Engineer: How does an antibody grip a small helical surface where acidic side chains surround exposed hydrophobic ones? Burying those acids costs water, while the nonpolar patches need a close fit. The target is the acyl carrier protein of Diaphorina citri, and the binder is an antibody Fv.

Target: ADEAPPGKPTFNEVTQRVLKVVKAYDKVTADKLTTESHFINDLGLDSLDHVEVIMAMEDEFGFEIPDRDAEKLLHVKDVIRYIADREDVYE

Starting design: VH: EVQLVQSGAEVKKPGASVKVSCEASGYTLTDYFINWVRQATGQGPEWMGWMDLDDGQTGYAQKFQGRVTLTGDTSISTAYMELSSLRSEDTAVYYCARRGRTIGPGPKTGGDLWGRGTLVTVSS VL: DIVMTQSPSILSASVGDRVTITCRASQTGPRLYAWYQQKPAEAPKLLIYKHSNLDSGVPSRFSGSGSGTEFTLTISSLQPDDFGIYYCQQRASRRMNFGQGTKVEIK

Predicted structure:
């Protein structure tokens, strides 16, 4: 049987998967979560929490985020943009 | 009752290959990553690679790239590690270890469950 | 590539002593650290994860701390059951980087 070619995720699918990962984190209150949220300033995460969230993104999307890139991903939208660029996905 | 059962000890000659199995019981294999770690006598643990049995992705330590292959058969809840072109320096105990996903179903990250180890002896 | 270096390599101490093992990473980075104990002929056993969280069933005399490139494991009052080899481990997303180990011997 023919295999259907796997499609790239859409930008919206990347967004929804990122939000799902962040929402699943124990300390995150869903009411406060938006794509504009700052992990530390808006969501109240400490630096270890931020590391754990970044590692969860790596688990979800199946690639590693180098340390120097990870430390710049401070808002949810930064993560979304980073992953979308990596998956070659456009708005 | 949750456990990882590894295949028995092996004796191999240089240049041969070995395939060690790791059977999971008491949990859903695809909910976790499986890591392989070896330890030669008197040395620290040495990470070899990981496998995500949900989608078949793997990652290998640079030292073992090209010689190690991780596979799985989810129908029998079993992961495999194959190491080729064996040398005497490959004599070690080989462990499989379950690692939970950071977030999502299953336990949070931390060390988790280790097999008892499989001794592989490479001698001429 | 990050190298984890432990000190001391061998630690001789008496029952009741407070002992401290140090682990230094070659580079800074936002990664999580764990500590393992290994007894002869056994697989490594997790003691501490996420820098300072004790794993289930680990006695409270064990503690972990640290940040940046330097992390410590402390045993507040060494017991006979505590001799063995201790490893620090940096957890990358899916990779595990172990230190070379610290052997704790009872005098």
């Amino acid at each position: 049987a023919d295999e259907a070619p796997p499609g790239k995720p859409t930008f919206n699918e990347v967004t929804q998967r990122v939000l799902k990962v962040v929402k699943a984190y124990d300390k995150v209150t869903a009411d406060k979560l938006t794509t504009e949220s700052h992990f530390i300033n808006d969501l109240g995460l400490d630096s270890l929490d931020h590391v754990e969230v970044i590692m969860a993104m790596e688990d979800e999307f199946g690639f590693e985020i180098p340390d120097r890139d990870a430390e710049k991903l401070l808002h949810v939208k930064d993560v979304i943009r980073y992953i979308a660029d990596r998956e070659d996905v456009y708005e | 009752e949750v456990q990882l059962v590894q295949s028995g000890a092996e004796v191999k000659k240089p240049g041969a290959s070995v395939k060690v199995s790791c059977e999971a019981s008491g949990y859903t294999l695809t909910d976790y990553f499986i890591n392989w770690v070896r330890q030669a006598t008197g040395q620290g643990p040495e990470w070899m690679g990981w496998m995500d049995l949900d989608d078949g992705q793997t990652g290998y330590a640079q030292k073992f790239q090209g010689r190690v292959t991780l596979t799985g058969d989810t129908s029998i809840s079993t992961a495999y590690m194959e190491l080729s072109s064996l040398r005497s320096e490959d004599t070690a105990v080989y462990y499989c270890a379950r690692r939970g996903r950071t977030i999502g179903p299953g336990p949070k990250t931390g060390g988790d469950l280790w097999g008892r180890g499989t001794l592989v002896t490479v001698s001429s | 590539d990050i190298v984890m270096t432990q000190s001391p390599s061998i630690l001789s101490a008496s029952v009741g002593d407070r002992v401290t093992i140090t682990c230094r990473a070659s580079q800074t980075g936002p990664r999580l650290y764990a500590w393992y104990q290994q007894k002869p002929a056994e697989a490594p056993k997790l003691l501490i994860y996420k820098h300072s969280n004790l794993d289930s069933g680990v006695p409270s005399r064990f503690s972990g701390s640290g940040s940046g490139t330097e992390f410590t494991l402390t045993i507040s009052s060494l017991q006979p059951d505590d001799f063995g080899i201790y490893y620090c481990q940096q957890r990358a997303s899916r990779r595990m980087n172990f230190g070379q180990g610290t052997k704790v011997e009872i005098k």

Analyst: All structures and outcomes here are computed, with no laboratory measurement behind them. H: and L: mark the binder's heavy and light chains, each numbered sequentially, and unprefixed residues belong to the target. At the start, heavy-chain loops gather around D59, while light-chain loops cover V51 and M55 and pair with nearby acids.

Engineer: What does the first trial do, with H:R101->N and L:H51->V?

Analyst: Predicted binding is reduced. H:R101 in CDR-H3 only grazes D59, as L:H51 in CDR-L2 does L48. The variant cannot be placed reliably on the target, and such faint contacts do not explain why.

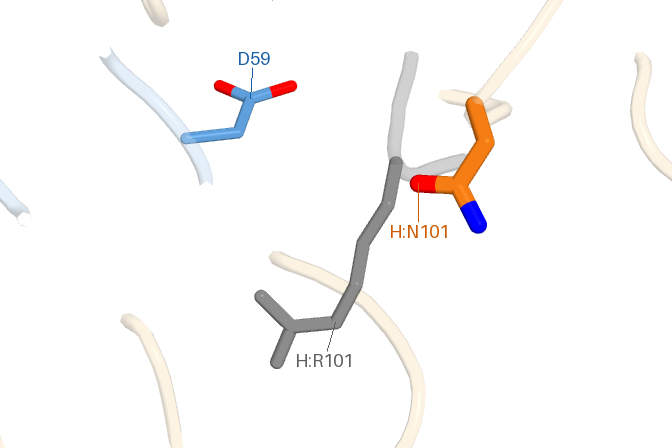
H:R101->N near D59, overlaid on the earlier pose, with the old side chain gray, the new one orange and target residues blue. Throughout, dashed lines are the polar contacts of just the one model drawn; the text follows the consensus of the predictions, so the two can differ.

Engineer: How about H:F33->Y with L:T28->Q?

Analyst: The calculation disfavors the pair. H:F33 in CDR-H1 rests against D59, and L:T28 in CDR-L1 skims D67. Both replacements need more room, but with the variant's position uncertain, crowding is only a guess.

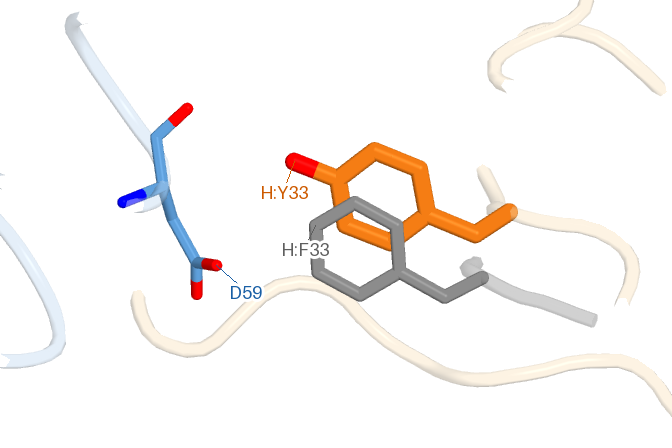
H:F33->Y beside target D59.

Engineer: And H:T102->S together with L:H51->G?

Analyst: This is predicted to weaken binding, and no dependable arrangement emerges. H:T102 in CDR-H3 lies against E52 and A56 and hydrogen-bonds to D59 through both backbone and side chain. Serine lacks its methyl group and glycine may loosen CDR-L2, so either could be responsible.

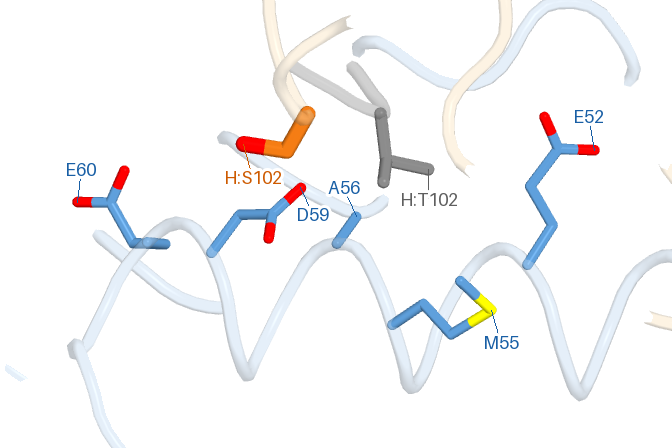
H:T102->S overlaid on the earlier pose, with E52, M55, A56, D59 and E60.

Engineer: What happens with L:P30->A and L:R95->Q?

Analyst: Predicted binding is essentially unchanged. Alanine keeps the proline's contact with V51 but not D67, and glutamine in CDR-L3 gives up the salt bridge to E64. L:R31 also loses its links to E58 and the I65 backbone. These interactions seem to add little, so the starting design remains the running best.

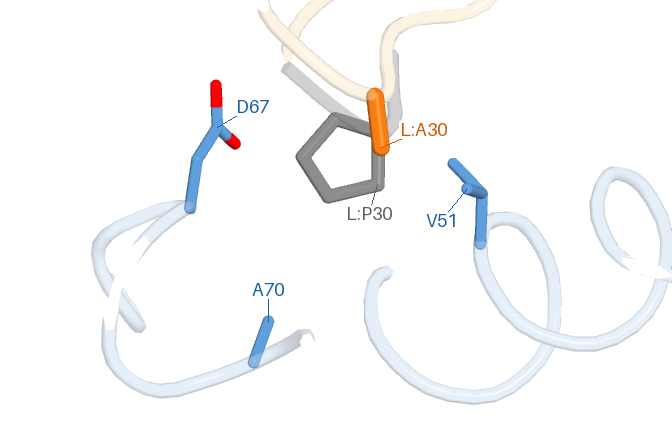
L:P30->A near V51, D67 and A70.

Engineer: What of L:L32->S with L:S93->D?

Analyst: They are predicted to impair binding, leaving the complex poorly defined. L:L32 in CDR-L1 covers V51 and M55, which a small polar serine would do badly. L:S93 in CDR-L3 sits against E58, where an aspartate could be repelled.

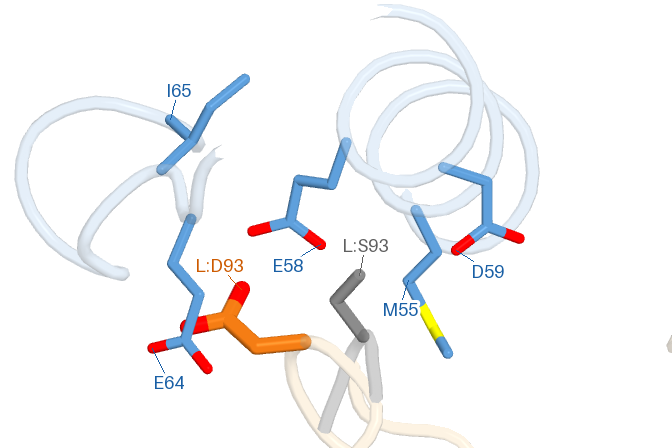
L:S93->D overlaid on the earlier pose, with M55, E58, D59 and E64.

Engineer: Do H:K108->H and L:R95->H make a difference?

Analyst: Predicted binding stays about level. H:K108 in CDR-H3 trades a salt bridge with D26 for a histidine contact with E52, L:H95 only brushes E64, and L:R94 gains contact with G62. The lost ion pairs may be cheap because water competes for them. Neither change is kept.

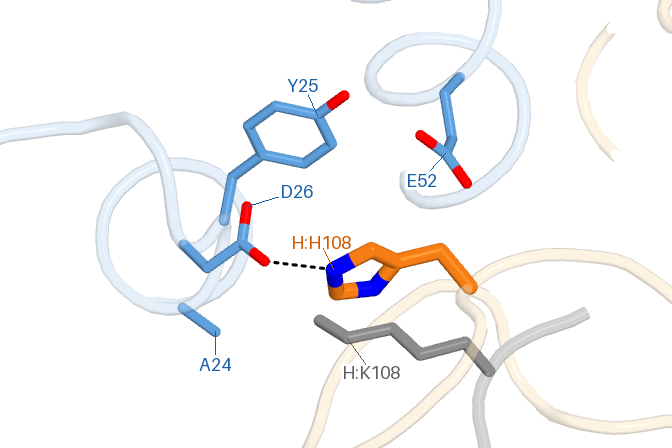
H:K108->H among A24, Y25, D26 and E52.

Engineer: What about L:G29->S and L:P30->F?

Analyst: The calculation strongly favors them, and both enter the running best. Proline reaches just V51 and D67, whereas phenylalanine spreads across H50, V51, I54, D67, A70 and E71, with its backbone hydrogen-bonding to D67. L:K50 gains contact with L48, although H:F33 and L:R94 lose contacts with D59. Serine, like glycine, hardly meets D67, so I infer that the ring's burial of nonpolar surface matters more, though it is not tested alone.

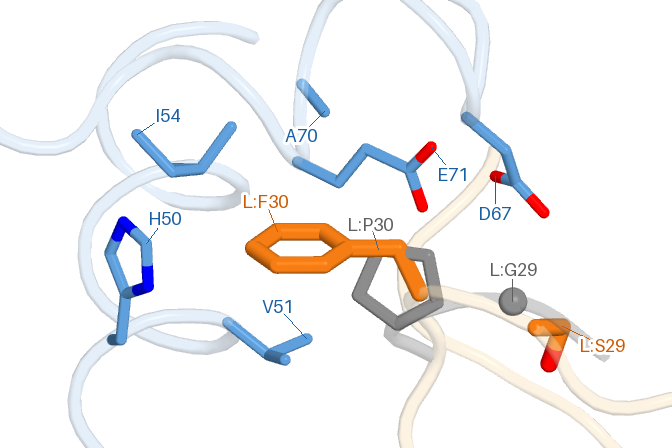
L:P30->F and L:G29->S with H50, V51, I54, D67, A70 and E71.

Engineer: From there, how do H:R101->H and L:S29->L fare?

Analyst: Predicted binding is sharply reduced, with no trustworthy placement. The original residues are marginal neighbors of D59 and D67, so contacts offer little explanation. Lost positive charge or a disturbed loop shape could contribute.

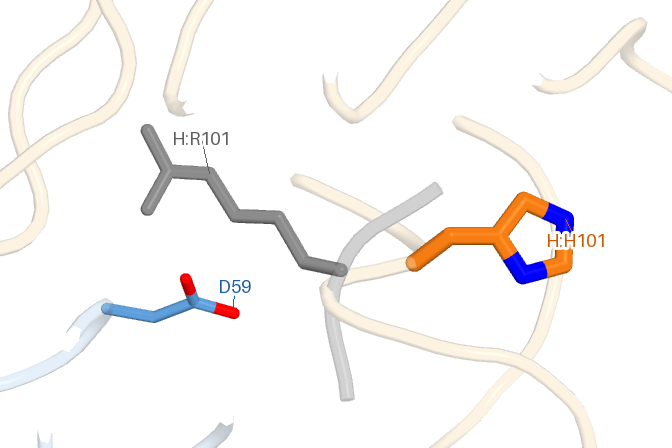
H:R101->H near target D59.

Engineer: And H:I103->Y with L:A92->K?

Analyst: Predicted binding is improved, and both changes carry forward. In CDR-H3, isoleucine touches A56, while tyrosine lies against V21 and E60 and hydrogen-bonds to E60. In CDR-L3, an alanine scarcely reaching M55 becomes a lysine paired with D67. H:F33 and L:R94 regain their D59 contacts and L:R91 forms a salt bridge there, though L:F30 loses its backbone bond. Both new side chains suit their surroundings, so the credit cannot be divided.

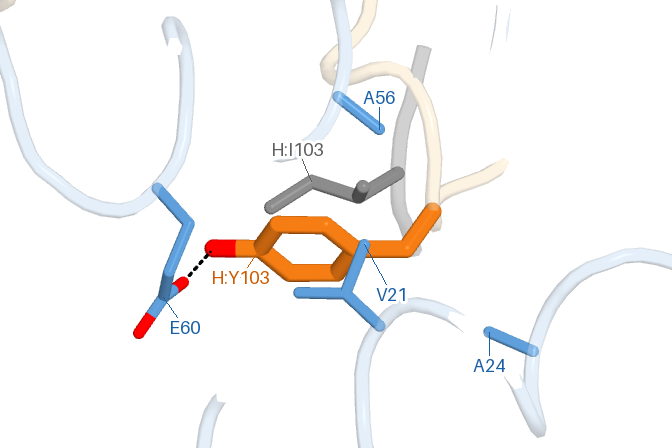
H:I103->Y with V21, A24, A56 and E60.

Engineer: What comes of H:F33->W and L:S93->G?

Analyst: The pair is disfavored by the calculation. Tryptophan still meets only D59, while glycine exchanges serine's contact with E64 for a backbone hydrogen bond to E58. L:F30 recovers its backbone bond, but H:T102 loses its E52 contact and backbone bond to D59, and L:K50 ends up near the like-charged K27. That suggests a less comfortable fit overall.

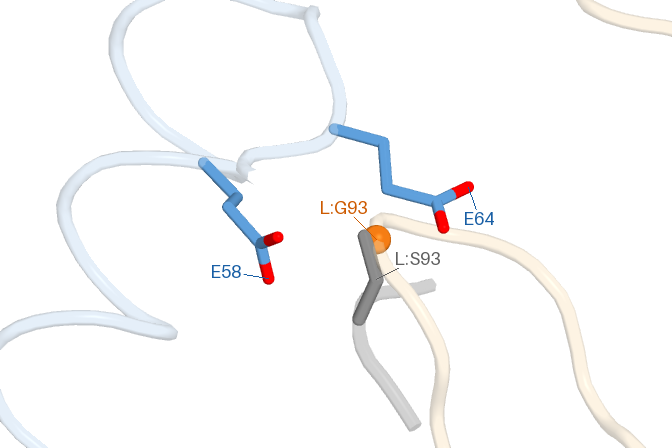
L:S93->G beside E58 and E64.

Engineer: How does the design respond to L:F30->M and L:R91->L?

Analyst: Predicted binding is reduced. Methionine retains V51, D67, A70 and E71 but misses H50 and I54. Leucine in CDR-L3 still touches M55 but cannot reproduce arginine's salt bridge to D59. Either loss could matter, despite a new hydrogen bond from L:S93 to E58.

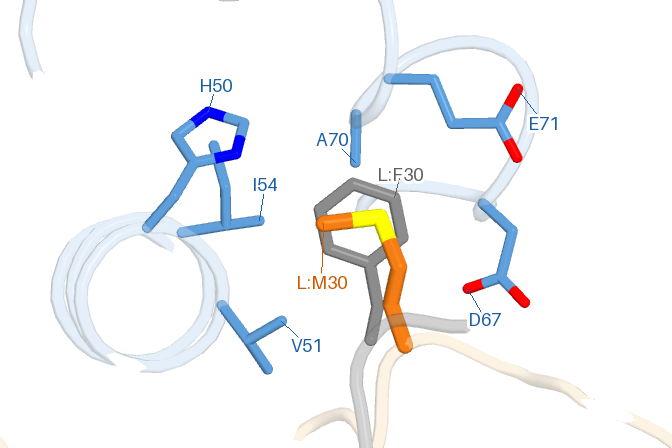
L:F30->M with H50, V51, I54, D67, A70 and E71.

Engineer: Suppose the changes are L:S29->R and L:R94->K?

Analyst: They are predicted to weaken binding greatly, and the binder finds no settled position. L:R94 in CDR-L3 pairs with D59 and hydrogen-bonds to the backbones of E58 and D59, a network lysine might struggle to copy. Alternatively, a bulky residue may distort CDR-L1 at L:29, where leucine also accompanies a large predicted drop.

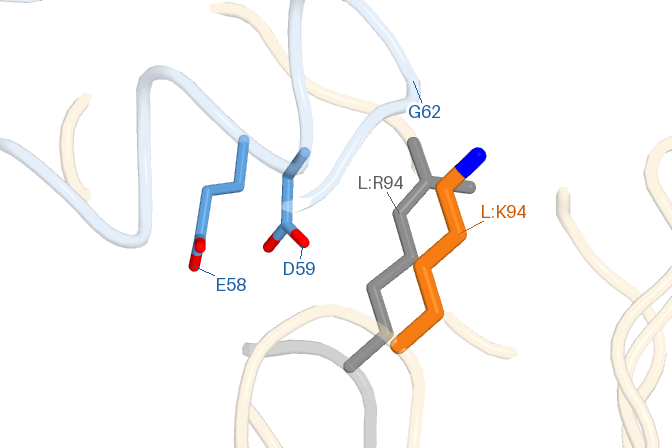
L:R94->K near E58, D59 and G62.

Engineer: What about L:F30->I with L:R31->S?

Analyst: Predicted binding is roughly unchanged, so neither is adopted. Isoleucine holds V51, D67 and A70 and makes the backbone bond to D67, while serine gives up arginine's salt bridge to D67. H:T102 swaps its bonds to D59 for one to the A56 backbone, and H:Y103 gains K20. Such adjustments may compensate, and a ring at L:30 is evidently not essential in this combination.

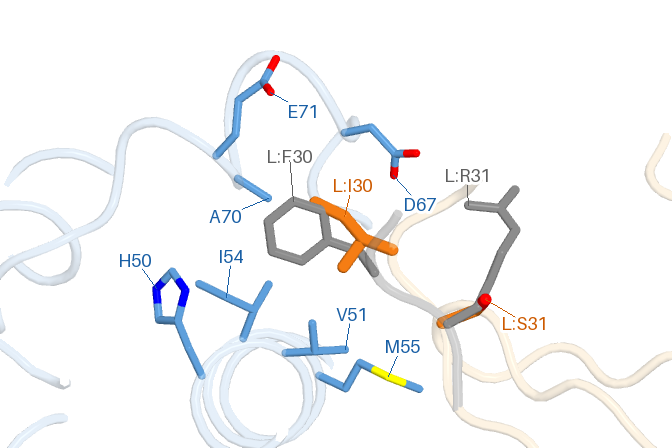
L:F30->I and L:R31->S with H50, V51, I54, M55, D67 and A70.

Engineer: And H:R99->Q alongside L:F30->K?

Analyst: These are predicted to impair binding severely. H:R99 in CDR-H3 forms a salt bridge with D59, whereas glutamine makes no lasting contact. Lysine pairs with E71 but otherwise keeps only V51 from the ring's footprint. The new ion pair apparently cannot repay the lost one and the uncovered surface.

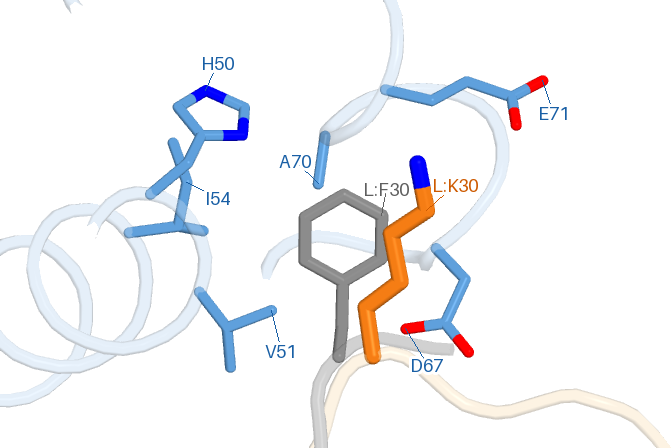
L:F30->K with H50, V51, I54, D67, A70 and E71.

Engineer: What do H:F33->R and H:R99->Y do?

Analyst: The calculation disfavors them. The new arginine takes over pairing with D59, but tyrosine finds no stable partner. L:L32 also loses L48, and L:K50 in CDR-L2 loses Y25 and D49. Where the charge comes from may matter, or the ring at H:33 may be missed.

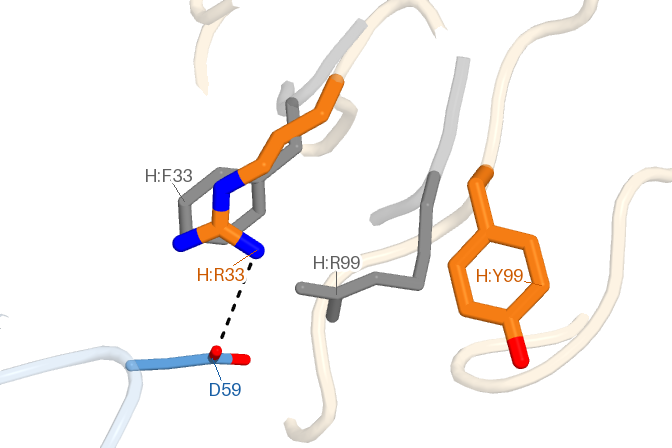
H:F33->R and H:R99->Y around D59.

Engineer: How about L:S29->G with L:R94->F?

Analyst: They are predicted to strengthen binding, and both join the running best. The restored glycine still only grazes D67. Phenylalanine replaces arginine's polar network with broad contact across E58, D59, G62 and F63. H:Q57 in CDR-H2 gains a hydrogen bond to the G62 backbone, while H:T102 shifts from E52 toward V21. With no side chain, G62 plausibly lets a flat ring lie close, though greater freedom at L:29 may also help.

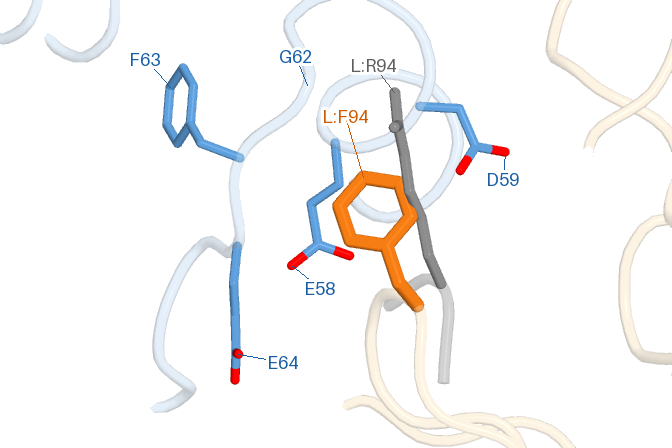
L:R94->F with E58, D59, G62, F63 and E64.

Engineer: And L:F30->R with L:F94->M?

Analyst: Predicted binding is greatly reduced. Arginine hydrogen-bonds to H50 and keeps V51, D67 and A70, but loses I54 and E71. Methionine retains only D59, and H:Q57 parts from G62. Flexible chains seem to cover these patches less well than the rings do.

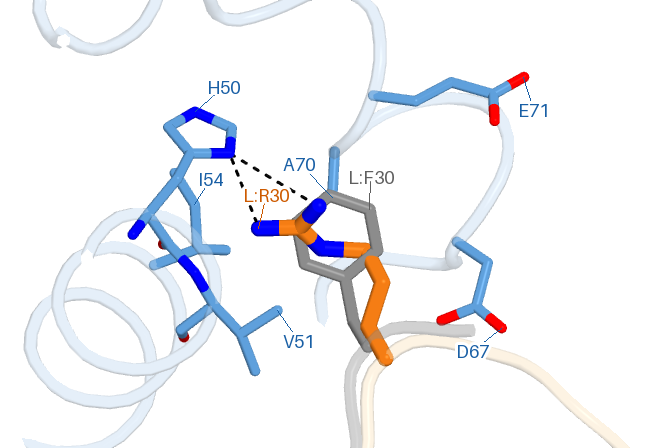
L:F30->R with H50, V51, I54, D67, A70 and E71.

Engineer: Which design is best overall?

Analyst: The one from trial 16, which differs from the start by H:I103->Y, L:P30->F, L:A92->K and L:R94->F. Its predicted binding is greatly improved, and its interface is modelled with confidence.

Final design: VH: EVQLVQSGAEVKKPGASVKVSCEASGYTLTDYFINWVRQATGQGPEWMGWMDLDDGQTGYAQKFQGRVTLTGDTSISTAYMELSSLRSEDTAVYYCARRGRTYGPGPKTGGDLWGRGTLVTVSS VL: DIVMTQSPSILSASVGDRVTITCRASQTGFRLYAWYQQKPAEAPKLLIYKHSNLDSGVPSRFSGSGSGTEFTLTISSLQPDDFGIYYCQQRKSFRMNFGQGTKVEIK

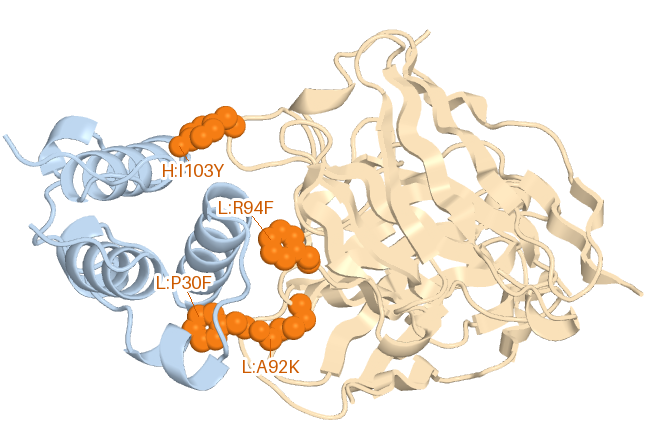
The final complex, with the target pale blue, the binder pale orange and side chains that differ from the start as orange spheres.

Engineer: So what does this target want from a binder?

Analyst: The predictions favor broad nonpolar contact supported by well-placed positive charges, with the caution that every trial combines changes. L:30 suits a hydrophobic side chain over V51, I54 and A70, with phenylalanine giving the widest coverage. L:94 suits a ring beside G62 and F63, and tyrosine at H:103 lies along K20, V21 and A24. Between them, L:L32 covers L48, V51 and M55.

The favored design also pairs H:R99 and L:R91 with D59, L:K50 with D49 and E52, and L:K92 with E64 and D67, while retaining H:F33 and H:T102. The charges at H:108, L:31 and L:95 look more negotiable. The predictions argue against charged residues at L:30, bulk at L:29, an acid at L:93 facing E58, and replacing H:R99 or even the lightly engaged H:R101.